User: A tyrosine stands out on one helix of my target, with a lysine beside it and another a turn away. The target is an HTH rpiR-type domain-containing protein from Rhizobiaceae, and the binder is an antibody Fv.

Target: MLQDRDHRPPATLQELKYLIAKRQIVFPSSLEQVARQIIERPEMIAFESAAAIARNCGVSQTTVHRLAQHIGFQTYGEFREMIRDHLRKIAAHQR

Starting Fv: VH: EVQLVESGGGLVQPGGSLRLSCAASGFTFSSYYMSWVRQAPGKGLEWVSLISGKGRTNYADSVKGRFIISRDNSKNTLYLQMNSLRAEDTAVYYCARDNKLGGLDVWGQGTTVTVSS VL: DIQLTQSPSFLSASVGDRVTITCRASQGFFTIMAWYQQKPGKAPKLLIYGDYILHSGVPSRFSGSGSGTEFKLTISSLQPEDFATYYCQQLTANGRYTFGQGTRLEIK

How do they meet?

Reply: Every structure and binding effect here is computed, with nothing measured. Numbering is sequential along each chain; HC and LC mark the binder's heavy and light chains, and unprefixed residues are the target's.

That tyrosine, Tyr18, hydrogen-bonds to HC Asp98 and lies against LC Ile32 and LC Leu91. Lys17 forms a salt bridge with LC Asp51, and Lys22 with HC Asp98. Each candidate is compared with the template, the best design so far.

User: Does LC G50E with LC T92V improve binding, or is it a liability?

Reply: It's a severe predicted liability. LC Gly50 grazes Gln14 and LC Thr92 grazes Ala21, but the candidate has no reliable pose. Glutamate may not fit where glycine does, though either substitution could be responsible.

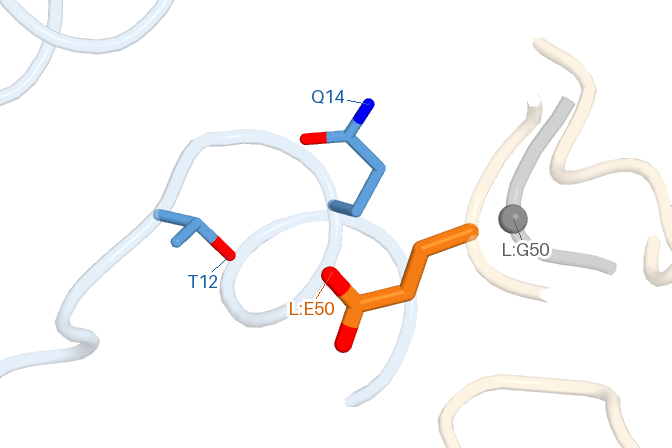
LC G50E near Thr12 and Gln14, with the old side chain gray, the new one orange and target residues blue. Here and below, any dashes link polar atoms that lie close in one sampled model; a bond that most other predictions lack is treated as absent in the text.

User: Predict the consequence of HC Y33W with HC R56Q for target engagement.

Reply: Probably weaker engagement. The tryptophan in CDR-H1 keeps the tyrosine's packing on Lys22 and adds Gln24, while LC Phe30 gains Glu32 and Arg36. In CDR-H2, glutamine loses the arginine's salt bridge to Asp4 and hydrogen bond to the Lys22 backbone. The larger ring or those lost bonds could explain the drop.

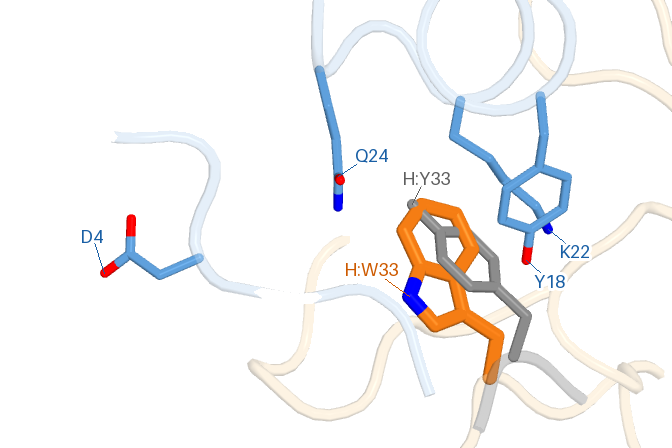
HC Y33W with Asp4, Tyr18, Lys22 and Gln24.

User: What are HC R56S and LC F29I together likely to do to binding?

Reply: Likely nothing. Serine also gives up both bonds of HC Arg56. In CDR-L1, isoleucine rests on Glu40 where phenylalanine touched Arg36, and LC Phe30 picks up Arg36. Either the lost bonds matter little or the light-chain changes offset them. The template stays.

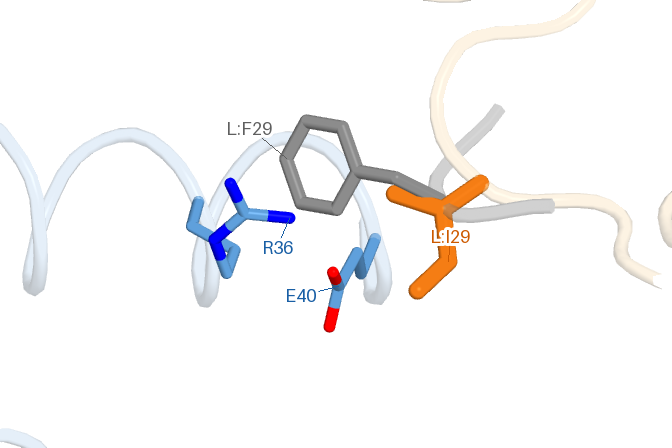
LC F29I with Arg36 and Glu40, the old binder overlaid on the new pose.

User: Would the LC I32E variant bind better or worse than the template?

Reply: Worse; predicted binding drops. The CDR-L1 isoleucine packs against Lys17 and Tyr18, whereas glutamate touches Gln14 and Lys17 and loses Tyr18. It makes no salt bridge despite the nearby lysine, suggesting that this spot suits hydrocarbon better than charge.

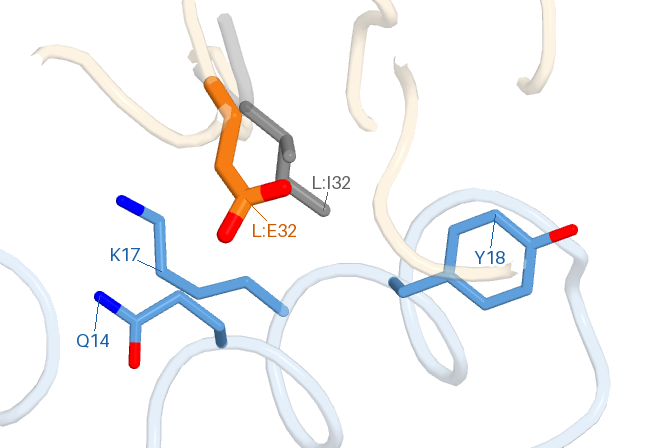
LC I32E with Gln14, Lys17 and Tyr18.

User: Does LC I32L give better affinity than the template has?

Reply: Yes, better predicted affinity. Leucine keeps Lys17 and Tyr18 and also reaches Gln14. It is as hydrophobic as isoleucine but branches farther from the backbone, which may fit this helix face more closely. This becomes the template.

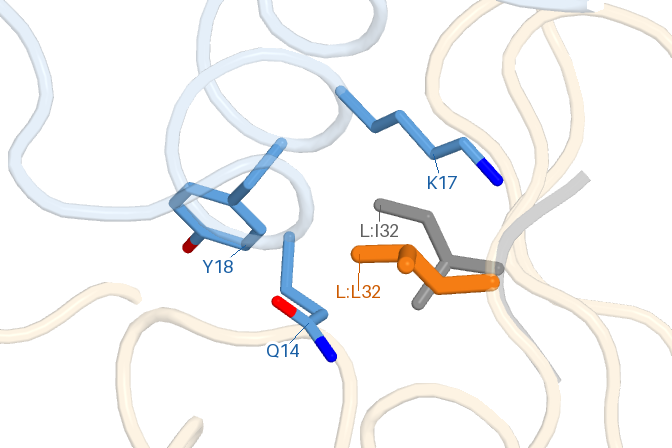
LC I32L with Gln14, Lys17 and Tyr18.

User: Is LC G95S a neutral change as far as binding goes?

Reply: Yes, it's predicted to be neutral. This CDR-L3 residue bonds to Ala21 backbone to backbone, which serine can do as well as glycine. Its added contact with Lys22 brings no evident benefit, so the glycine stays.

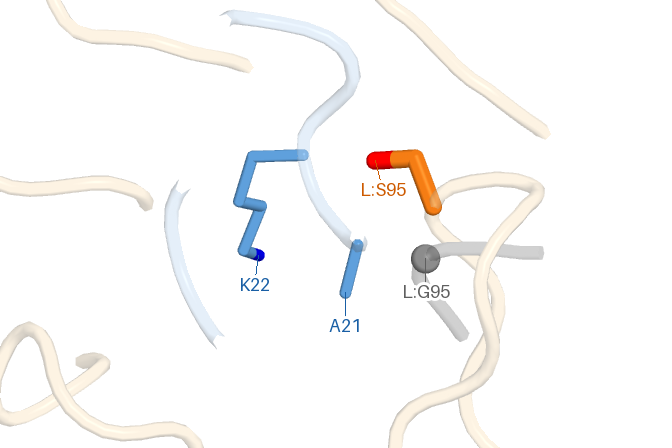
LC G95S with Ala21 and Lys22.

User: Is HC Y33S with LC G50T an improvement or a liability?

Reply: A major liability in the prediction, with no dependable pose. In the template, HC Tyr33 lies against Lys22 and hydrogen-bonds to Gln24, and serine is probably too short for either. Threonine also adds bulk at LC 50, near Gln14. The two effects can't be separated.

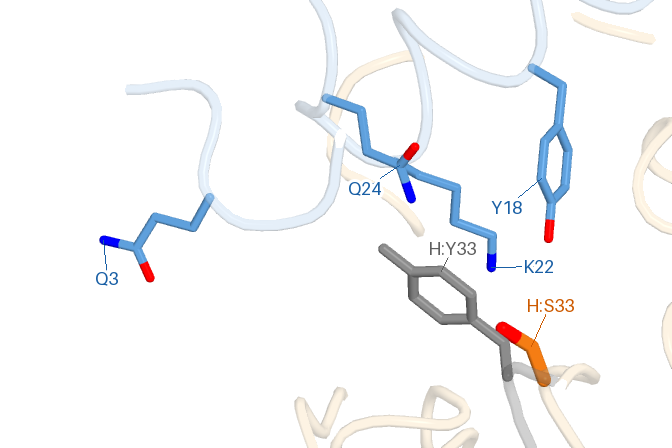
HC Y33S with Gln3, Tyr18, Lys22 and Gln24.

User: What do you predict for engagement with HC S52Y?

Reply: Probably weaker engagement. The CDR-H2 serine has no lasting target contact in this template. Tyrosine reaches Lys22, and HC Tyr33 gains Tyr18, so the contacts don't explain the loss. The ring may crowd an already well-surrounded lysine.

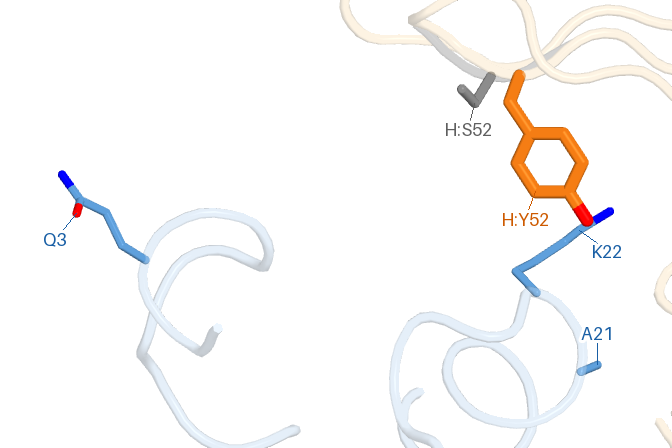
HC S52Y with Gln3, Ala21 and Lys22.

User: What's LC G50W with LC L91M likely to do?

Reply: Likely diminish binding sharply, and no credible pose emerges. LC Leu91 sits centrally against Tyr18, Ala21 and Lys22, where flexible methionine might pack less well. But this is also another failure with a side chain at LC 50, which makes the tryptophan suspect.

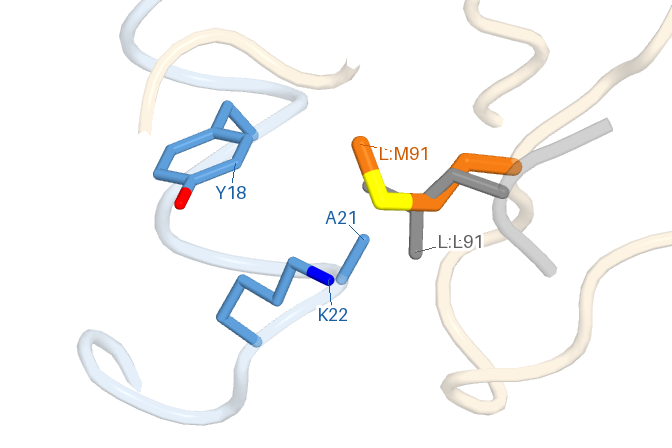
LC L91M with Tyr18, Ala21 and Lys22.

User: I'm weighing HC L101F with LC Y52F. Does it bind better or worse?

Reply: Worse, as modelled. In CDR-H3, phenylalanine touches Gln14 and Glu15 just as leucine does. In CDR-L2, the ring keeps Ile90 and His93 and adds His86, but without its hydroxyl it loses the hydrogen bond to Gln14. That is a plausible cause, though the heavy-chain bulk may contribute.

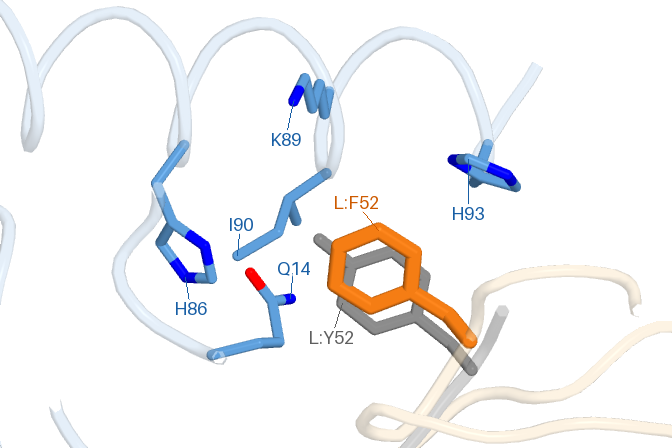
LC Y52F with Gln14, His86, Lys89, Ile90 and His93.

User: Does LC F29V with LC N94G give better affinity?

Reply: Yes, computed affinity improves. Valine keeps the phenylalanine's contacts with Arg36 and Glu40, glycine skims Ala21 as asparagine did, and LC Phe30 gains Glu32. Smaller side chains may let the loops settle, but neither substitution can be credited alone. Both enter the template.

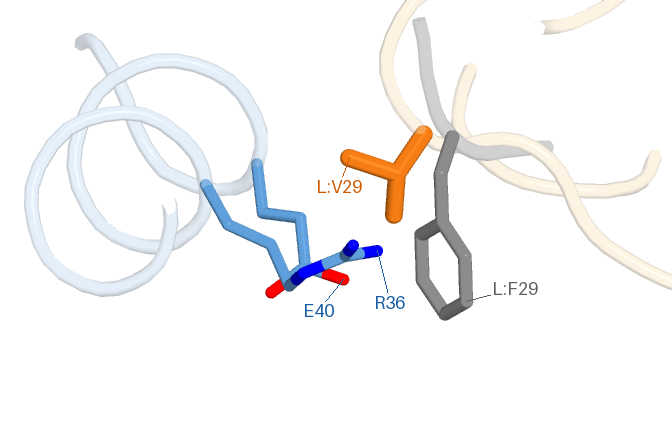
LC F29V with Arg36 and Glu40.

User: Is HC K100L with LC G50H neutral?

Reply: No, it's predicted to be highly detrimental, leaving no trustworthy pose. HC Lys100 only brushes Tyr18 in the template, and LC Gly50 only brushes Gln14. Given the earlier failures, I suspect that histidine has no room, although the leucine isn't cleared.

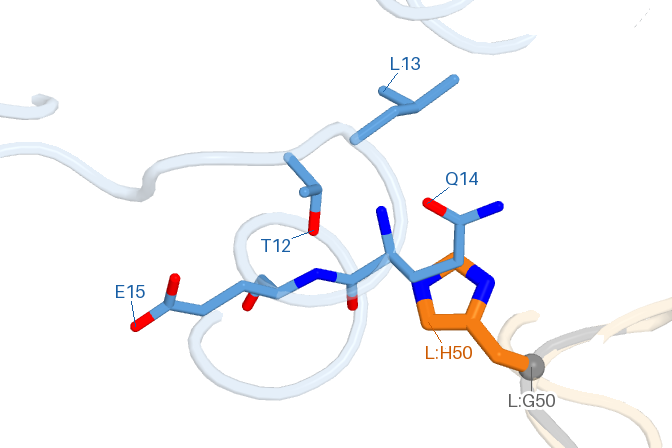
LC G50H with Thr12, Leu13, Gln14 and Glu15, the variant overlaid on the earlier design's pose.

User: Does LC T31V help, or is it a liability?

Reply: It's a predicted liability. Threonine makes only slight contact with Lys17 here, while valine hydrogen-bonds to it through its own backbone. Yet neighboring LC Phe30 loses Glu32 and Ala35. Swapping a hydroxyl for a methyl may shift CDR-L1 and unseat that ring.

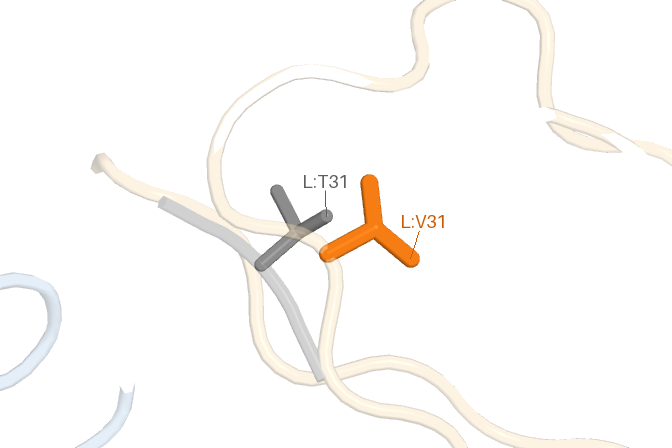
LC T31V, with no target residue close enough to be drawn.

User: Predict the consequence of LC T92S with LC A93L.

Reply: Probably stronger engagement. Serine, like threonine, hardly meets Ala21. Leucine reaches Ile20, where alanine had no stable contact, and LC Gly94 gains a backbone-to-backbone hydrogen bond with Ala21. The new hydrophobic packing is an appealing explanation, but serine may help CDR-L3 adjust. Both are carried forward.

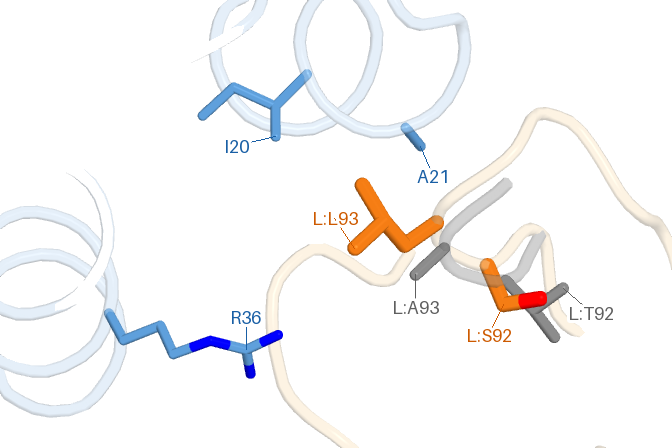
LC A93L and LC T92S with Ile20, Ala21 and Arg36.

User: What's LC L32N with LC L93M likely to do to binding?

Reply: Likely diminish it greatly. Methionine still meets Ile20. Asparagine stays on Gln14 and hydrogen-bonds to its backbone, but gives up the leucine's packing on Lys17 and Tyr18. Farther away, HC Ser52 and HC Lys54 lose Asp4, and LC Val29 loses Arg36. As with glutamate, a polar residue at LC 32 seems the likelier problem, though it isn't isolated here.

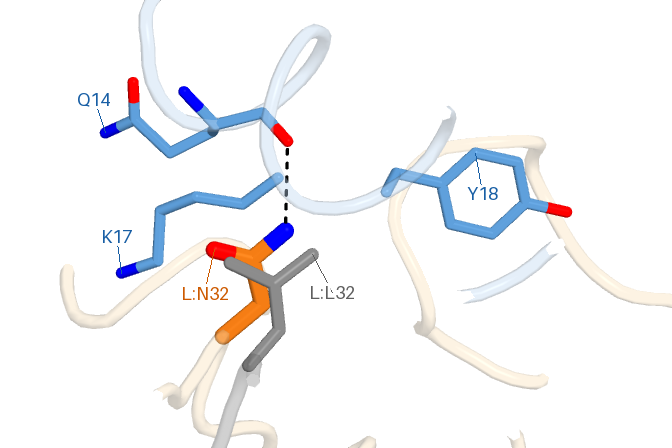
LC L32N with Gln14, Lys17 and Tyr18.

User: Does LC G50Y with LC D51Q bind better or worse than the template?

Reply: Far worse in the prediction, with no reliable pose. Tyrosine puts a large ring where glycine passes close to Gln14, and uncharged glutamine can't reproduce the aspartate's salt bridge to Lys17. Either could hurt.

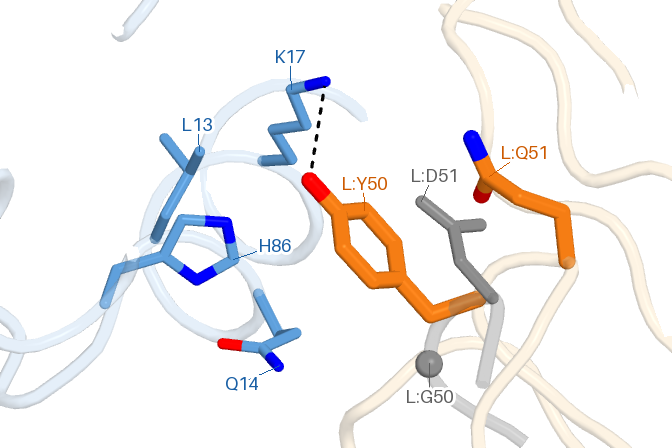
LC G50Y and LC D51Q with Leu13, Gln14, Lys17 and His86.

User: Which design comes out best?

Reply: The template carrying LC F29V, I32L, T92S, A93L and N94G, with its heavy chain unchanged. It is predicted to bind far better than the starting Fv, and its modelled interface is moderately confident.

Final Fv: VH: EVQLVESGGGLVQPGGSLRLSCAASGFTFSSYYMSWVRQAPGKGLEWVSLISGKGRTNYADSVKGRFIISRDNSKNTLYLQMNSLRAEDTAVYYCARDNKLGGLDVWGQGTTVTVSS VL: DIQLTQSPSFLSASVGDRVTITCRASQGVFTLMAWYQQKPGKAPKLLIYGDYILHSGVPSRFSGSGSGTEFKLTISSLQPEDFATYYCQQLSLGGRYTFGQGTRLEIK

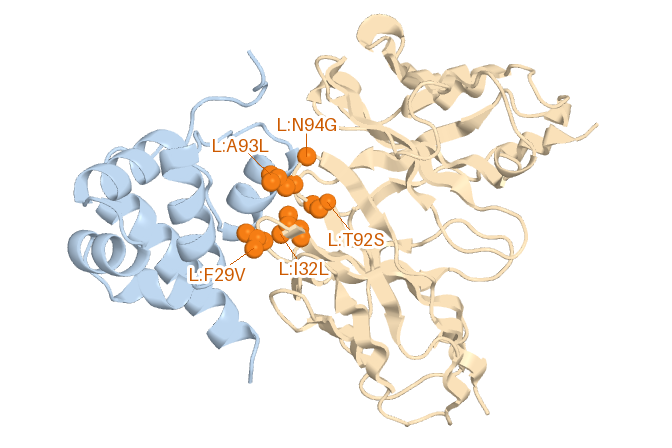
The whole final complex, with the target pale blue, the binder pale orange and side chains that differ from the start as orange spheres.

User: So what does this target want from a binder?

Reply: The predictions favor hydrophobic cover along the helix from Gln14 to Lys22: leucine at LC 32 against Gln14, Lys17 and Tyr18, at LC 91 against Tyr18, Ala21 and Lys22, and at LC 93 against Ile20. LC Phe30 spans Ile20 and the helix from Glu32 to Ile39, apparently helped by LC Thr31.

Polar partners frame that packing, though none is tested alone. LC Asp51 pairs with Lys17, HC Asp98 with Tyr18 and Lys22, LC Tyr52 with Gln14, and HC Tyr33 with Gln24. The backbones of LC Gly94 and LC Gly95 bond to Ala21, and serine is tolerated at LC 95.

The predictions disfavor glutamate or asparagine at LC 32, valine at LC 31 and tyrosine at HC 52. Glycine looks safest at LC 50, since every candidate replacing it loses a reliable pose, although each also carries a second substitution.